Interviewer: The target is a DUF3630 domain-containing protein from Pseudomonas.

Target sequence: MTHPSSPPLREIYLSQTSDRELFNRLAGELAQGLGGTWTAQINGLDQRYWDLAVEGQTITLHLEHYLGIMLLVEDADPDWIASERFQAVVRRLQTD

Starting minibinder: SMTREEIEIARLKGKMLKILRFLMLAIMRGRINEEELEEVVQEIKDLIEESKRKGSKDEEFFNTVDRDIGELKELYRALNQ

Designer: All structures and binding outcomes here are computer predictions, not measurements.

Interviewer: Does M28V weaken the binder's predicted hold on the target?

Designer: Yes, so the start remains the baseline. On binder helix 1, M28 rests against target I42, Y49 and D51. The valine variant has no reliable pose, but its short, branched side chain probably lacks the reach.

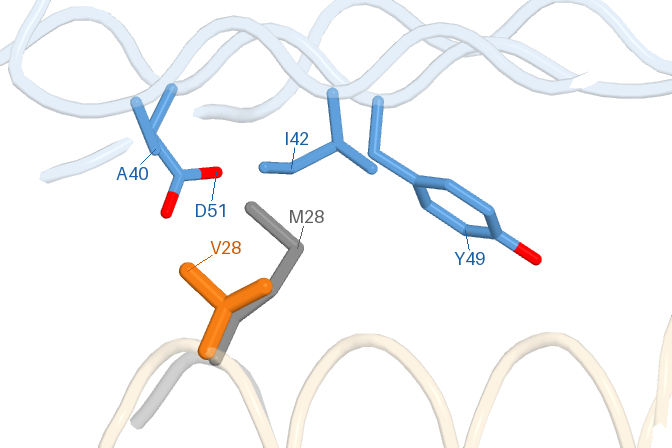
M28V beside target I42, Y49 and D51, with the old side chain gray, the new one orange and target residues blue. Only one of the repeated predictions is pictured each time, with dashes for its possible hydrogen bonds; only those that persist from model to model count as bonds in the text.

Interviewer: Pick the word for predicted binding with F61Y: stronger or weaker?

Designer: Much weaker. F61, on binder helix 3, lies against target Y66. Tyrosine adds only a hydroxyl, yet the binder's placement becomes uncertain, suggesting little tolerance for extra polarity or length here.

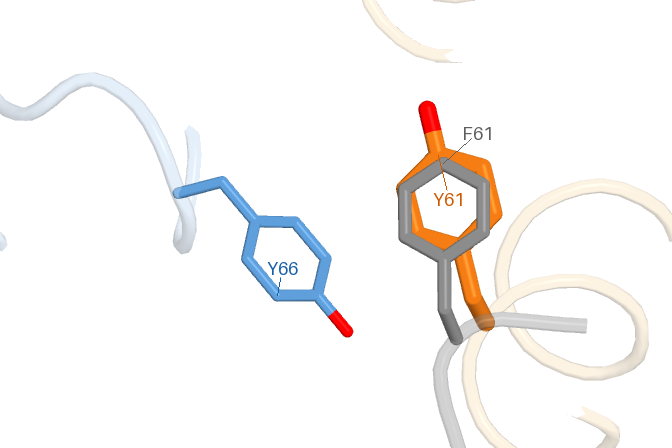
F61Y beside target Y66.

Interviewer: Which way does computed affinity move with R21F?

Designer: Sharply downward. R21, on binder helix 1, forms a salt bridge with target E11 and leans on target L72. The variant has no dependable pose. Phenylalanine offers nonpolar surface but cannot pair with glutamate, which may explain the loss.

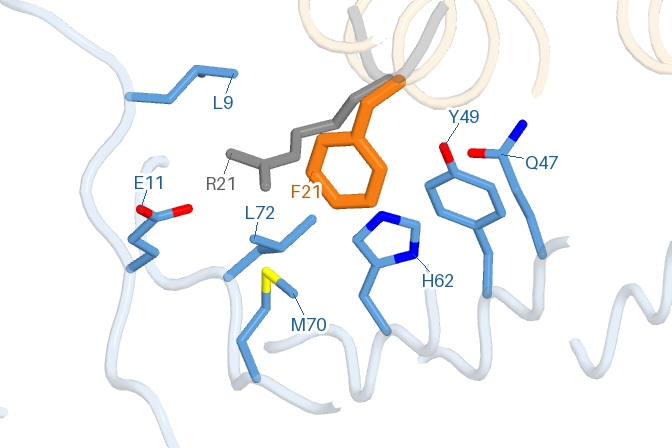
R21F, laid onto the earlier design's pose, near target E11, Y49, H62 and L72.

Interviewer: Which is predicted to bind more tightly, L17N or the baseline?

Designer: The baseline, by far. L17, on binder helix 1, nestles among target E64, Y66 and L67. Asparagine yields no trustworthy complex; it is presumably too small and polar to cover that patch.

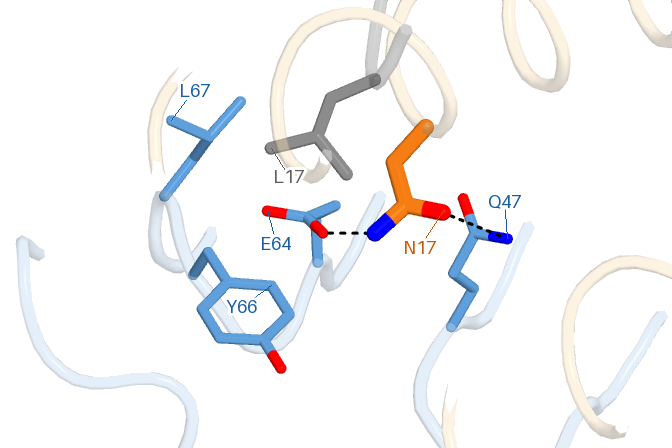
L17N among target E64, Y66 and L67.

Interviewer: With E71R, is modelled binding tightened or loosened?

Designer: Greatly loosened. E71, on binder helix 3, sits against target G44 and hydrogen-bonds to the backbone of target L45. Arginine leaves the pose unresolved, so I can only suspect that its length or positive charge suits this loop poorly.

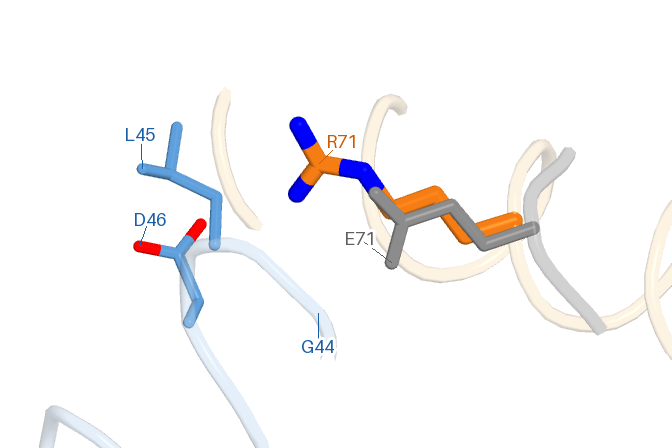
E71R beside target G44, L45 and D46.

Interviewer: Is L20F expected to make a weaker binder?

Designer: Yes, far weaker. L20, on binder helix 1, only grazes target Q47 and Y49, and the variant cannot be placed reliably. Such light contacts don't explain the drop, though a rigid ring might crowd its surroundings.

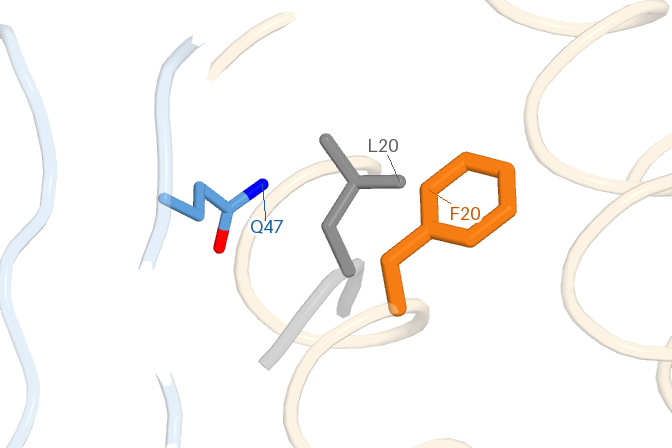
L20F near target Q47.

Interviewer: Stronger or weaker predicted binding for F61W?

Designer: Much weaker, with no convincing pose. Tryptophan is still aromatic, but its double ring may not fit where the binder's phenylalanine meets target Y66.

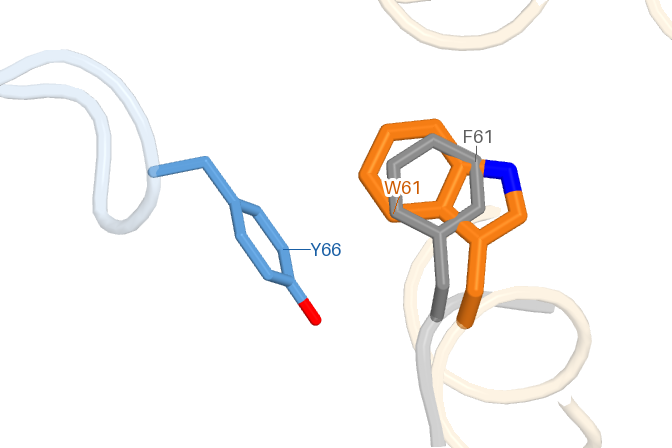
F61W, laid onto the earlier design's pose, beside target Y66.

Interviewer: Where does G14L take the computed affinity?

Designer: Upward, making this the new baseline. G14, on binder helix 1, has no steady target contact, whereas leucine brushes target L67. Binder R21 also gains packing against target H62. Leucine favors a helix more than glycine does, so a steadier helix may contribute.

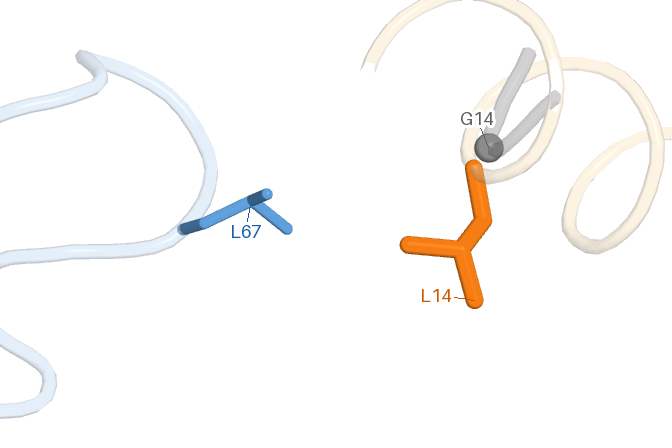
G14L near target L67.

Interviewer: Compare F61H with that baseline: which binds more tightly in the prediction?

Designer: The baseline, by a wide margin. Histidine offers target Y66 a smaller, more polar ring, and no reliable pose emerges. Apparently a ring alone is not enough.

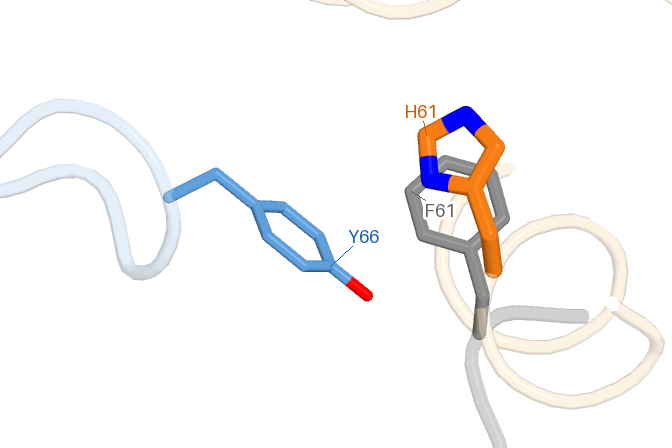
F61H beside target Y66.

Interviewer: Does M28K tighten or loosen predicted binding?

Designer: Seemingly neither, so methionine stays. In this baseline it touches target Y49. Lysine keeps that contact, reaches target I42 and forms a salt bridge with target D51, while binder L25 gains contact with target Y49. Lysine's long chain may substitute where valine cannot, with the cost of shedding water offsetting the charge pair.

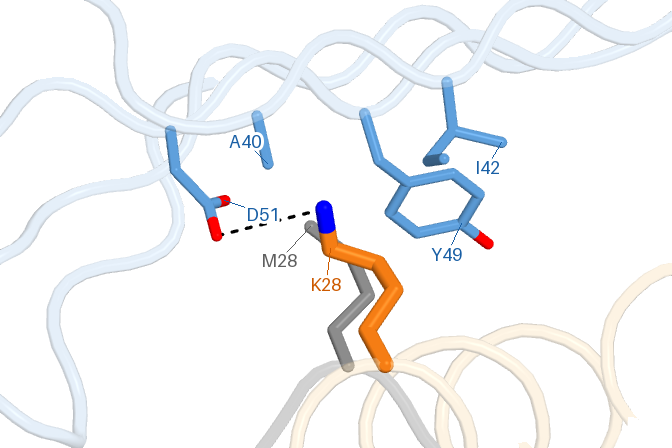
M28K beside target I42, Y49 and D51.

Interviewer: Does E71L weaken modelled binding?

Designer: No, it strengthens it, and joins G14L in the baseline. Leucine gives up the hydrogen bond to target L45 and only skims target N43 and G44, so added contact doesn't explain the gain. Since it outranks both glutamate and arginine, this loop may prefer an uncharged neighbor.

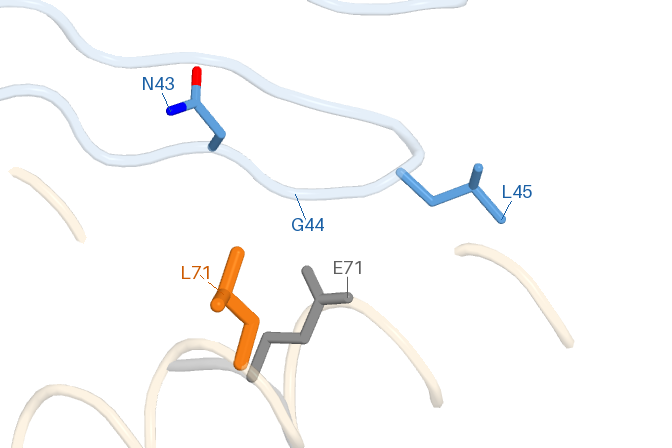
E71L beside target N43, G44 and L45.

Interviewer: Which word fits predicted binding with F61L, stronger or weaker?

Designer: Weaker. Leucine still meets target Y66 and adds a backbone hydrogen bond with it. Binder K13 also reaches that tyrosine and binder K18 pairs with target E11, but binder L75 loses target I42. Phenylalanine's flat, nonpolar face seems the best fit tried here.

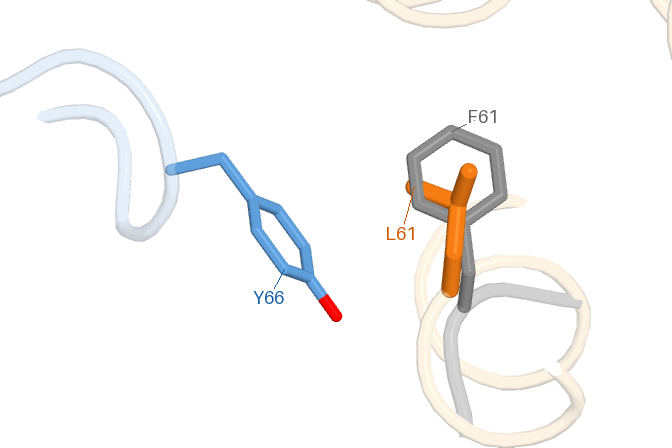
F61L beside target Y66.

Interviewer: Which direction does expected affinity move with L72H in the binder?

Designer: Upward, and the baseline takes on this replacement too. On helix 3, leucine has no consistent target contact, while histidine lightly touches target Q47, a plausible polar partner. Binder R21 gains packing with target Y49 and binder F22 with target H3, and binder R29 switches a salt bridge from target D75 to E74. Meanwhile, binder L17 loses target E64 and binder L25 loses target L72. The benefit may come from this wider resettling.

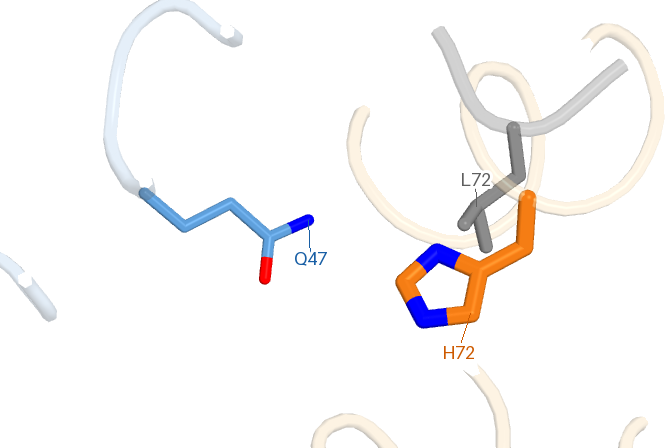
Binder L72H near target Q47.

Interviewer: Between D68V and the baseline, which is the tighter predicted binder?

Designer: They look equivalent, so aspartate stays. D68, on binder helix 3, hydrogen-bonds to target Q47 but lies near the like charges of target D46 and E64. Valine rests against target D46 and Q47, and binder L14 settles onto target L67. Relieving repulsion may roughly cancel losing the hydrogen bond.

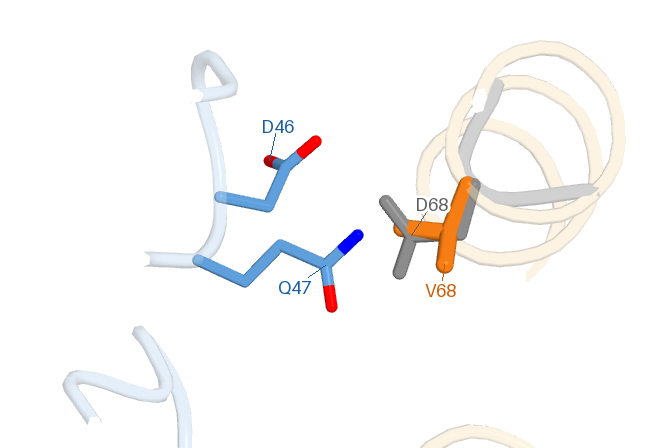
D68V beside target D46 and Q47.

Interviewer: With M24I, is computed binding tightened or loosened?

Designer: Loosened, by the look of it. M24, on binder helix 1, spans target I42 and Y49, whereas isoleucine keeps only the tyrosine. Binder I19 and E36 pick up target H3 and P4, respectively, but apparently cannot make up for methionine's flexible reach.

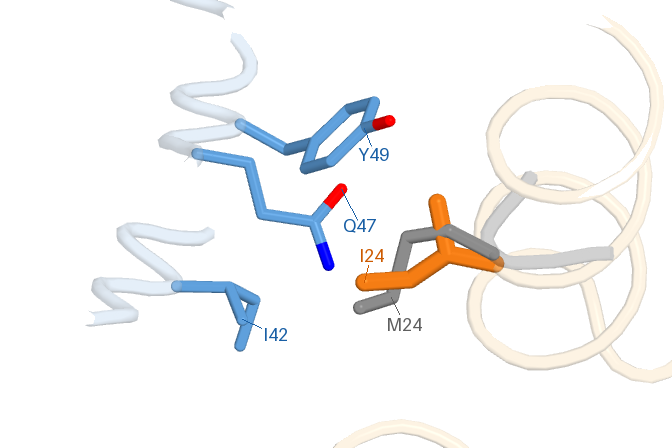
M24I beside target I42, Q47 and Y49.

Interviewer: Does E60R make for a weaker binder in the prediction?

Designer: No, binding is about unchanged, and the baseline stands. Either side chain at this helix 3 position only grazes target Y66, which may be why reversing the charge matters so little.

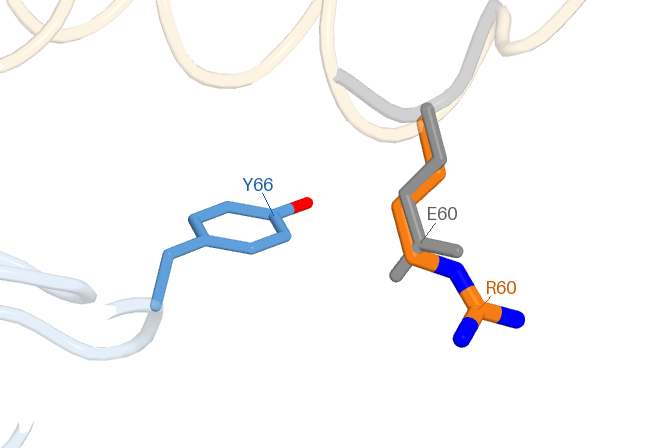
E60R near target Y66.

Interviewer: Which way does predicted affinity go with E43P?

Designer: Downward. E43, on binder helix 2, lies against target M1. Proline loses that contact, although binder L14 gains packing with target L67. Lacking a backbone amide hydrogen, proline may also disturb the helix.

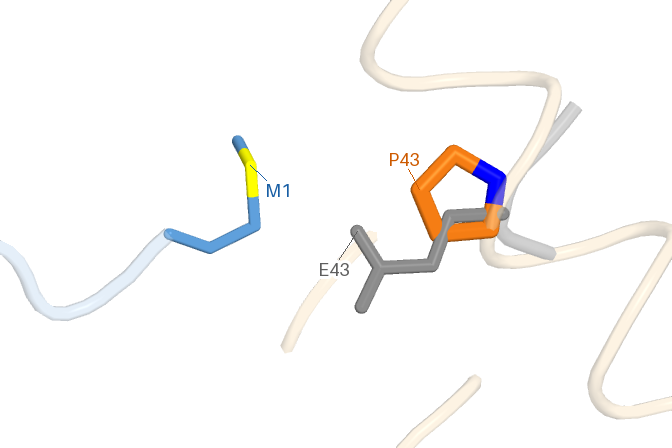
E43P near target M1.

Interviewer: Set F22W against the baseline: which is modelled to bind more tightly?

Designer: Neither, so phenylalanine stays. F22, on binder helix 1, touches target H3 and S6, while tryptophan makes no lasting target contact. This trial suggests that those contacts with the target's N-terminal tail contribute little.

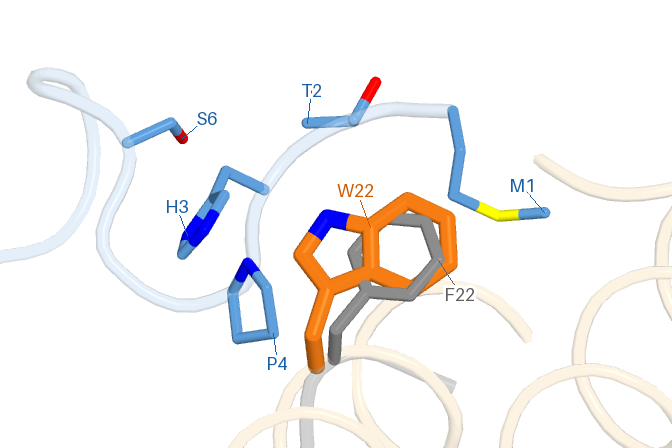
F22W near target H3, P4 and S6.

Interviewer: Which design ranks best overall?

Designer: The one carrying G14L+E71L+L72H. It is predicted to bind far better than the start, with a confidently modelled interface.

Its sequence: SMTREEIEIARLKLKMLKILRFLMLAIMRGRINEEELEEVVQEIKDLIEESKRKGSKDEEFFNTVDRDIGLHKELYRALNQ

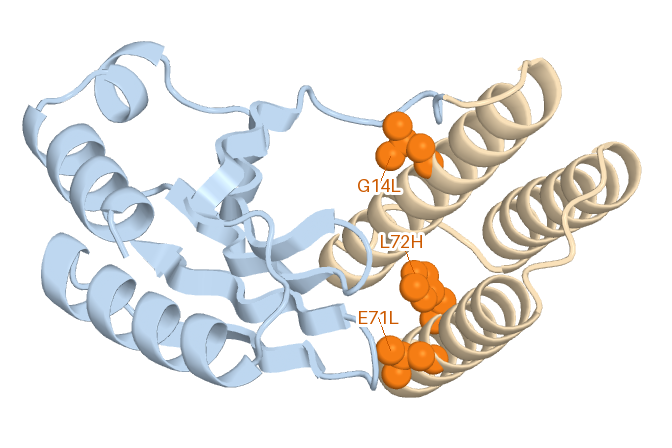
The whole final complex, with the target pale blue, the binder pale orange and side chains that differ from the start as orange spheres.

Interviewer: What does this target want from a binder?

Designer: The predictions favor closely fitted nonpolar side chains on helices 1 and 3, supported by charge pairs. On the binder, that means leucine at 17 against target Y66 and L67, phenylalanine at 61 against target Y66, and arginine at 21 paired with target E11. Over target I42 and Y49, they favor long, flexible side chains: methionine at binder 24, and methionine or lysine at 28. Binder R29 and R31 also pair with acidic target residues, though no trial tests them.

Where contact is light, the predictions favor leucine at binder 14, 20 and 71, and histidine at 72, while the replacements tried at 22, 60 and 68 make little difference. They argue against shortening 24 or 28 to a branched side chain, making 17 polar, putting phenylalanine at 20 or 21, altering the ring at 61, placing a charge at 71, or putting proline at 43 in helix 2.